# Side-chain replacements in a nanobody against a SleB domain protein

A leucine on one helix of the target, a cell wall hydrolase SleB domain-containing protein, lay at the centre of the site studied here. Hydrophobic side chains of the starting nanobody surrounded it, and an arginine and a glutamate stood about one helical turn away. Every structure and binding outcome described here was computed, and none was measured.

Target sequence: MGQDRDVDVLARTLWGEARGEGAAGMVAVGWTIRNRAAKPSWWGRDIVSVCQAPYQFSCWNKSDPNYPYLSGAKQIPAGEYLRAREASLAVISGSQPDPTGGATHYYATTMAKPPAWAAQAKRTATIGRHVFFRDVP

Starting nanobody sequence: EVQLVESGGGQVETGGSLRLSCQASGSTSSIFFMAWFRQRPGKEREFVATILWKKPFTTYGSSVKGRFTISRDNAKSTVYLQMNSLKPEDTAVYYCYARYNGRDSWGQGTQVTVSS

Modelled complex:
Amino acid sequence: MGQDRDVDVLARTLWGEARGEGAAGMVAVGWTIRNRAAKPSWWGRDIVSVCQAPYQFSCWNKSDPNYPYLSGAKQIPAGEYLRAREASLAVISGSQPDPTGGATHYYATTMAKPPAWAAQAKRTATIGRHVFFRDVP
Amino acid sequence: EVQLVESGGGQVETGGSLRLSCQASGSTSSIFFMAWFRQRPGKEREFVATILWKKPFTTYGSSVKGRFTISRDNAKSTVYLQMNSLKPEDTAVYYCYARYNGRDSWGQGTQVTVSS
């Protein structure tokens, strides 16, 4: 039911957004999505709507090269899918606790200039190449 | 460190049922989840079902939801796939998978053939 779709859509989102960040990075991004879902806002009200919110995760844009894999028109290679699914299961089931300190936002550590919203938020973690924040106005 | 052996494949008519088994051996206490995948002729391997080893949590692919049931018997280190209302498009090699301690294992696969 909703559990099946939540796990699958999150896994595909993590594959598209964070597969290059390894297991820890995918879990961290997954938790930001779960934290958003727990606090409904402009970004969505549940796992699926948060993942697919316009302009939030570019892999869901129809023009993105990864989109056919997210939509199911093409199959994600089984090994890659299983690693992303492992992170998705860990996040949704709570088998791995939130490593992000409740974050709803992140940006890449390689950015030359932090996003403007970061000055008004609480930095909660650095995981892989991302810095995580909560309390974003 | 985890070895997987599938069994229960075979030939069945459309509308029929089969039950696959996958027995795990070795470091089975470290398993996070087990899953079934399948590879249909000429297609890439695709997800069928997942079960967490330590929580009552299962998920299914959309093409099998409502027809297939994954279950487990931890005492026997075995996972099952009950396949009901089988269709010709379910014809595939079915693979058992285990994820444990950042590692994975695959079974050798078992053939399921559904005739019209």

Residues are numbered sequentially along each chain, without an antibody numbering scheme. Each trial made one replacement in the best design so far, initially the starting nanobody.

## Leucine in place of Thr59

The binder's Thr59, in CDR2, rested against the target's Asp4 and Val7 and hydrogen-bonded to its Arg85. With leucine there, the binder was predicted to be much looser than the best design so far. No reliable binding arrangement emerged. Leucine is bulkier and has no hydroxyl, so crowding or the loss of the hydrogen bond may have been responsible.

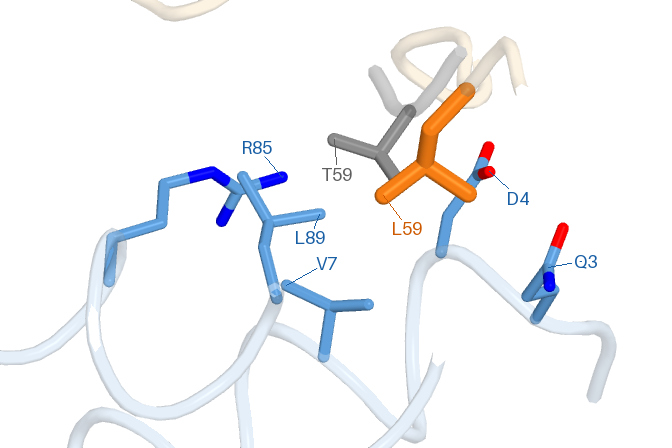
Leucine in place of Thr59, with the old side chain in gray, the new one in orange and the target's Gln3, Asp4, Val7, Arg85 and Leu89 in blue. These views use one predicted model apiece and draw its polar contacts as dashes; the text goes by what most predictions agree on, which may be fewer bonds.

## Leucine in place of Phe33

In CDR1, the binder's Phe33 lay across the target's Leu82, Glu86 and Leu89. Leucine greatly weakened predicted binding, and the variant could not be placed on the target with confidence. Although still hydrophobic, leucine probably could not span these successive helical turns as the ring had.

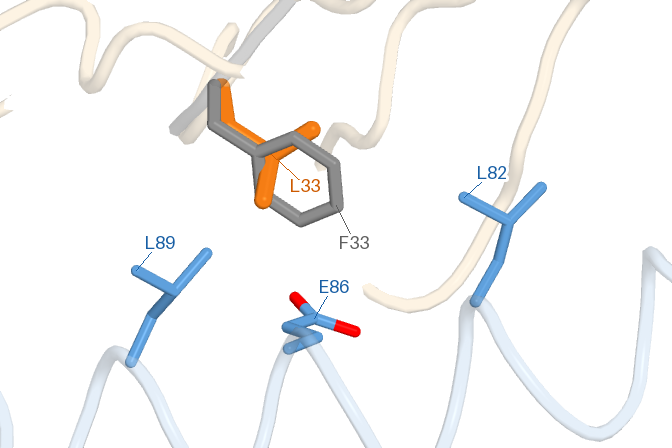
Leucine in place of Phe33, near the target's Leu82, Glu86 and Leu89.

## Isoleucine in place of Phe57

The binder's Phe57, in CDR2, bridged two target helices, touching Gln3 and Val7 on one and Leu89, Ile92 and Ser93 on the other. Against the best design so far, the isoleucine variant was computed to be weaker. Isoleucine reached only Ser93, and the binder's Phe32 lost contact with the target's Ser95. The smaller side chain apparently left the hydrophobic patch between the helices uncovered.

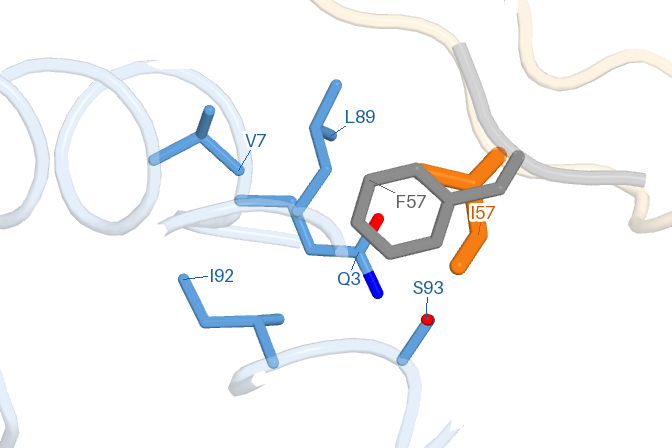
Isoleucine in place of Phe57, near the target's Gln3, Val7, Leu89, Ile92 and Ser93.

## Threonine in place of Leu52

The binder's Leu52, also in CDR2, met the target's central Leu89. There was reason to expect that threonine would make binding much weaker. The modelling found no dependable position for this variant, perhaps because a shorter side chain, branched next to the backbone, fitted poorly against Leu89.

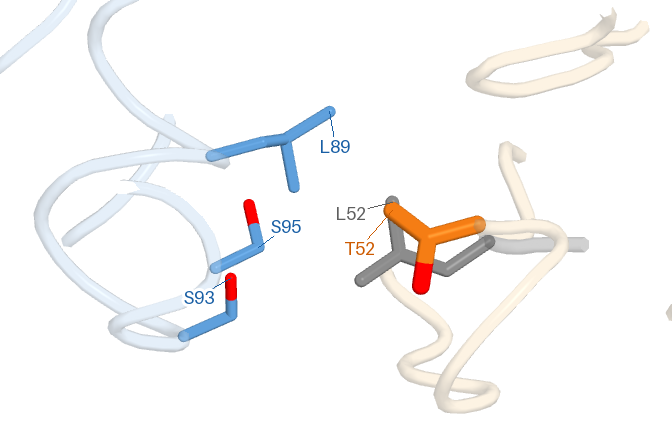
Threonine in place of Leu52, near the target's Leu89, Ser93 and Ser95.

## Glycine in place of Asn101

The binder's Asn101, in CDR3, had no lasting contact with the target. Introducing glycine was expected to make about no difference to binding. Glycine likewise stayed clear of the target, suggesting that this side chain contributed little. The replacement was not carried forward.

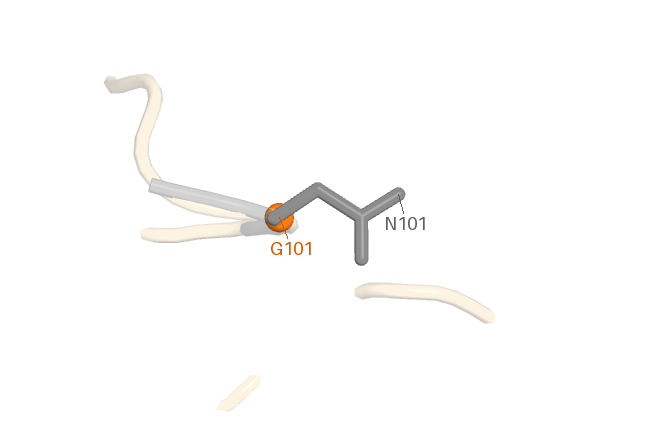
Glycine in place of Asn101, with no target residue close enough to be drawn.

## Leucine in place of Arg99

The binder's Arg99, in CDR3, lay against the target's Glu86 and formed a salt bridge with it. Leucine, compared with the best design so far, was predicted to reduce affinity sharply. The geometry of the complex became uncertain. A hydrocarbon side chain cannot pair with a carboxylate, which probably accounted for the loss.

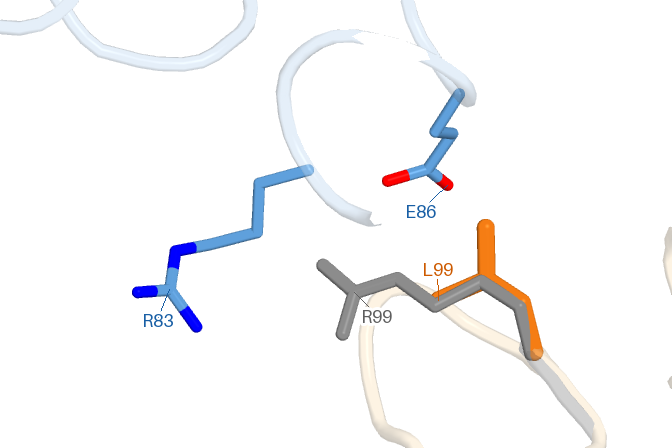
Leucine in place of Arg99, laid onto the earlier design's pose, near the target's Arg83 and Glu86.

## Glutamate in place of Arg99

Glutamate reversed the charge of the binder residue that paired with the target's Glu86. In the prediction, this binder was far looser than the best design so far and had no well-defined placement. Besides removing the salt bridge, the replacement may have introduced repulsion between the carboxylates.

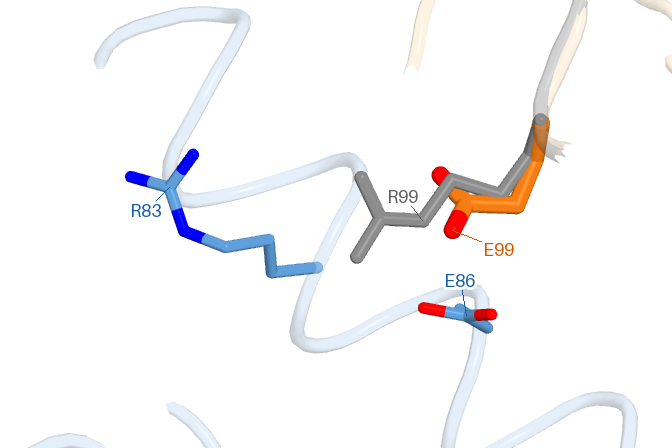
Glutamate in place of Arg99, laid onto the earlier design's pose, near the target's Arg83 and Glu86.

## Asparagine in place of Arg99

Asparagine put a short, neutral amide where the binder's arginine had met the target's Glu86. It severely weakened modelled binding, and again no trustworthy complex resulted. Since hydrophobic, acidic and neutral polar side chains all fared badly, the position seemed to need arginine's positive charge, its reach, or both. Arg99 was retained.

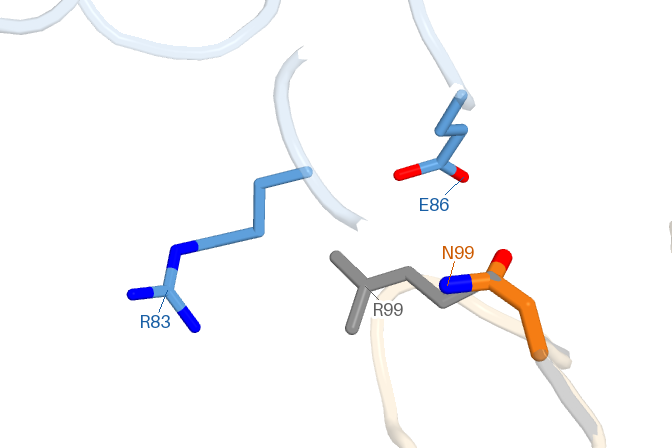
Asparagine in place of Arg99, laid onto the earlier design's pose, near the target's Arg83 and Glu86.

## Valine in place of Leu52

Valine offered a shorter hydrophobic side chain where the binder's Leu52 touched the target's Leu89. Relative to the best design so far, predicted binding was much weaker. Valine still touched Leu89, and the binder's Thr50 gained packing against the target's Arg85. However, the binder's Phe32 and Phe57 lost the target's Ser95 and Ser93, respectively. Valine and threonine have similar shapes, so their shared result suggested that leucine's length and shape mattered beyond hydrophobicity alone.

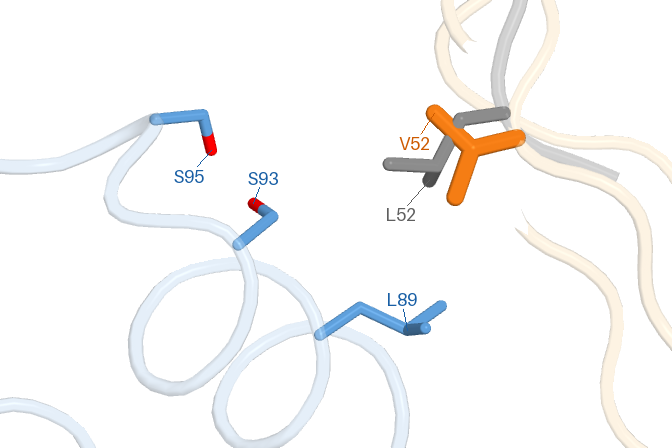
Valine in place of Leu52, near the target's Leu89, Ser93 and Ser95.

## Arginine in place of Tyr97

The binder's Tyr97, in CDR3, sat against the target's Leu82. The calculations gave reason to expect far weaker binding with arginine. The nanobody adopted a different orientation, in which Arg97 hydrogen-bonded to the backbone of the target's Ile92 and Ser93. A charge was probably ill suited to the hydrophobic surroundings of Leu82, and the new hydrogen bonds did not appear to compensate.

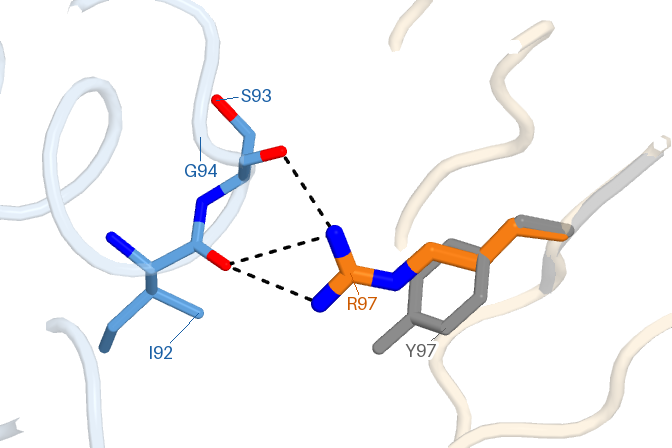
Arginine in place of Tyr97, with the old binder laid onto the new pose, near the target's Ile92, Ser93 and Gly94.

## Glutamine in place of Thr50

The binder's Thr50, in CDR2, hydrogen-bonded to the target's Arg85. Introducing glutamine was expected to make binding tighter, and this variant became the best design so far. Gln50 gave up the hydrogen bond but reached the target's Leu89, while the binder's Thr59 gained contact with the target's Gln3. Fuller packing around Leu89 plausibly outweighed the lost bond.

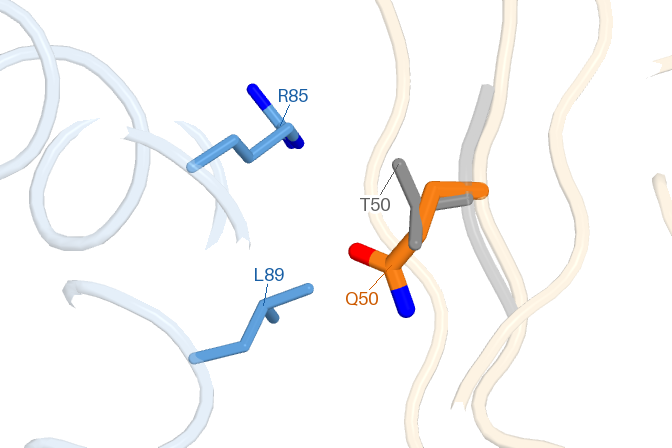
Glutamine in place of Thr50, near the target's Arg85 and Leu89.

## Phenylalanine in place of Tyr97

In the Gln50 design, phenylalanine removed only the hydroxyl from the binder's ring that lay on the target's Leu82. Compared with the best design so far, it was predicted to reduce affinity greatly. The ring still met Leu82. The binder's Lys65 also gained contact with the target's Met1, and its Asp104 formed a salt bridge with the target's Arg83. These contacts did not explain the decline. Tyr97 was kept.

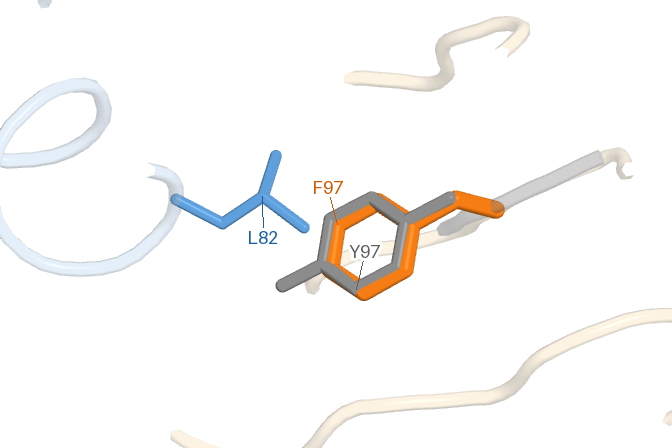
Phenylalanine in place of Tyr97, near the target's Leu82.

## Valine in place of Phe57

In the Gln50 design, the binder's Phe57 covered the target's Gln3, Val7, Leu89 and Ile92. With valine, the binder was modelled as much looser than the best design so far, and its position on the target was unresolved. Like isoleucine, valine was probably too small to bridge the helices.

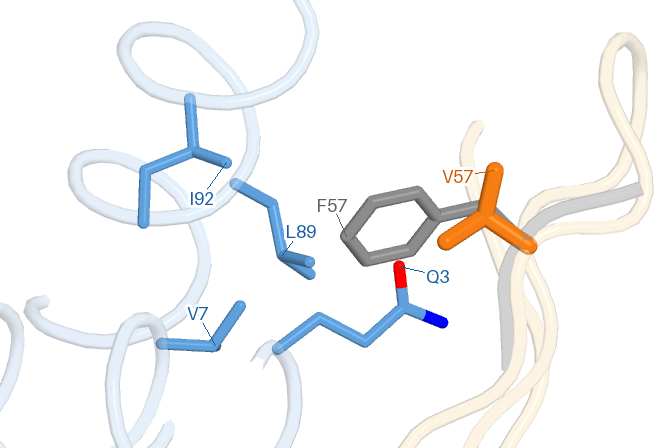
Valine in place of Phe57, laid onto the earlier design's pose, near the target's Gln3, Val7, Leu89 and Ile92.

## Serine in place of Phe57

Serine put a small polar group where the binder's ring had covered the same target patch around Val7, Leu89 and Ile92. It greatly weakened computed binding and yielded no credible arrangement of the complex. All the replacements tried here pointed to a need for a large hydrophobic surface, and Phe57 remained.

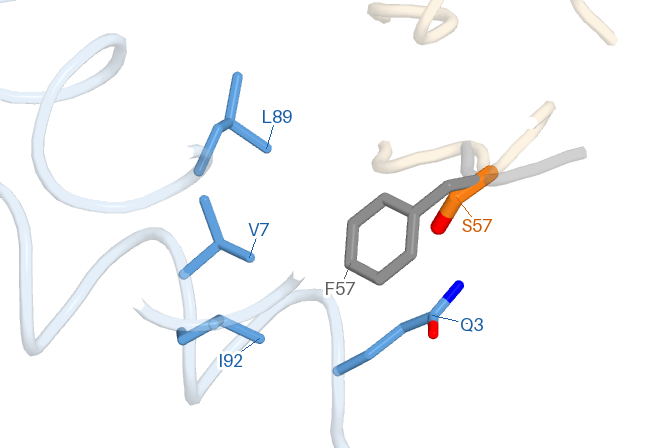
Serine in place of Phe57, laid onto the earlier design's pose, near the target's Gln3, Val7, Leu89 and Ile92.

## Asparagine in place of Gln50

Asparagine shortened by one methylene group the binder's Gln50, which touched the target's Leu89. Against the best design so far, predicted binding was stronger, and the replacement was carried forward. Asn50 kept the contact with Leu89 and restored the hydrogen bond to the target's Arg85. The shorter amide seemed to combine what threonine and glutamine had each offered separately.

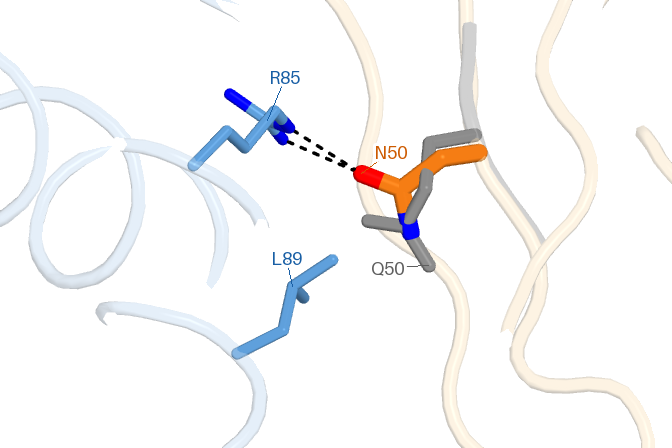
Asparagine in place of Gln50, near the target's Arg85 and Leu89.

## Leucine in place of Phe33, alongside Asn50

In the Asn50 design, the binder's Phe33 still spanned the target's Leu82, Glu86 and Leu89. There was reason to expect that leucine would make binding much weaker. Leu33 only grazed Leu89. The binder's Phe32 lost the target's Leu89 and Ser95, and its Glu44 lost the target's Gln75, although its Lys55 gained contact with Ser95. The ring apparently both covered the helix and helped to seat its neighbour, so Phe33 was kept.

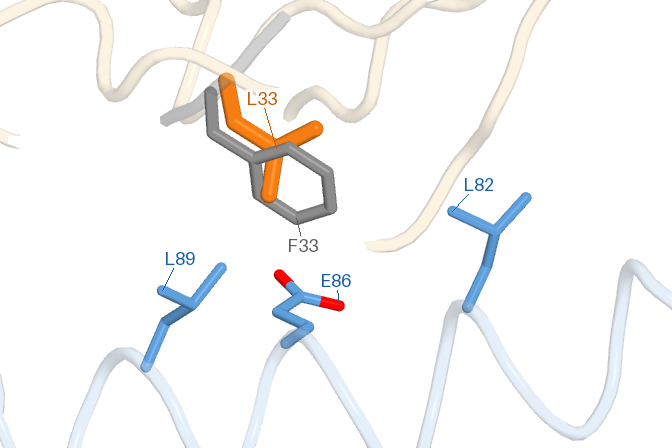
Leucine in place of Phe33, near the target's Leu82, Glu86 and Leu89.

## Tyrosine in place of Phe32

The binder's Phe32, in CDR1, contacted the target's Glu86, Leu89, Ala90 and Ser95. Adding a hydroxyl through tyrosine was expected to make binding weaker. Tyr32 stayed against Glu86 and Ala90 and hydrogen-bonded to Ser95 and the backbone of Ala90, but it no longer touched Leu89. Satisfying the hydroxyl may have drawn the ring away from a more valuable hydrophobic contact. The replacement was not kept.

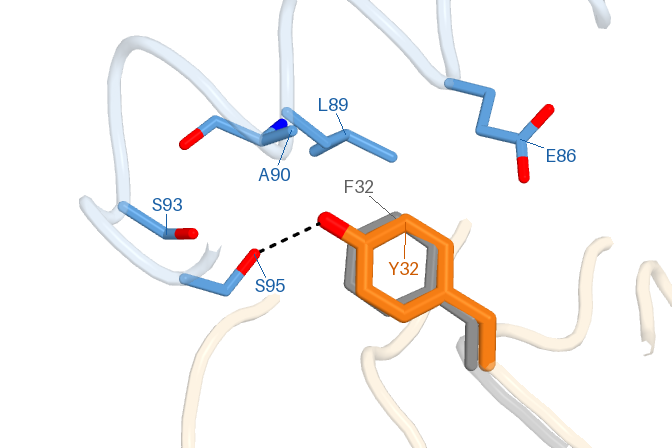
Tyrosine in place of Phe32, near the target's Glu86, Leu89, Ala90, Ser93 and Ser95.

## The resulting design

The best design overall differed from the start only by asparagine in place of Thr50, reached by way of glutamine. It was predicted to bind far better than the starting nanobody, and its interface was modelled with confidence.

Final nanobody sequence: EVQLVESGGGQVETGGSLRLSCQASGSTSSIFFMAWFRQRPGKEREFVANILWKKPFTTYGSSVKGRFTISRDNAKSTVYLQMNSLKPEDTAVYYCYARYNGRDSWGQGTQVTVSS

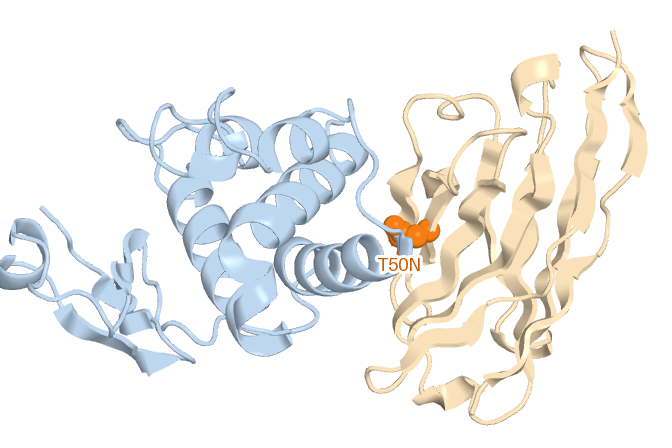
The whole final complex, with the target in pale blue, the binder in pale orange and the side chain that differs from the start as orange spheres.

## What the target wants from a binder

The predictions favored close packing around the target's Leu89. On the binder, this meant phenylalanine at positions 32, 33 and 57, leucine at 52, and asparagine at 50, where the amide could also hydrogen-bond to the target's Arg85. They further favored the binder's Arg99 opposite the target's Glu86, its Thr59 beside the target's Arg85, and its Tyr97, hydroxyl included, against the target's Leu82.

Other modelled contacts were never tested by replacement. The binder's Phe37 and Trp106 met the target's Ala78 and Leu82, its Phe47 lay on the target's Tyr81 and Arg85, and its Lys65 formed a salt bridge with the target's Asp4.

On the binder, the predictions argued against smaller side chains at 33, 52 and 57, leucine at 59, loss of the arginine at 99, arginine or phenylalanine at 97, and an added hydroxyl at 32. New polar bonds alone did not ensure better predicted binding: the favored hydrogen bond at position 50 came with packing against the target's Leu89 intact.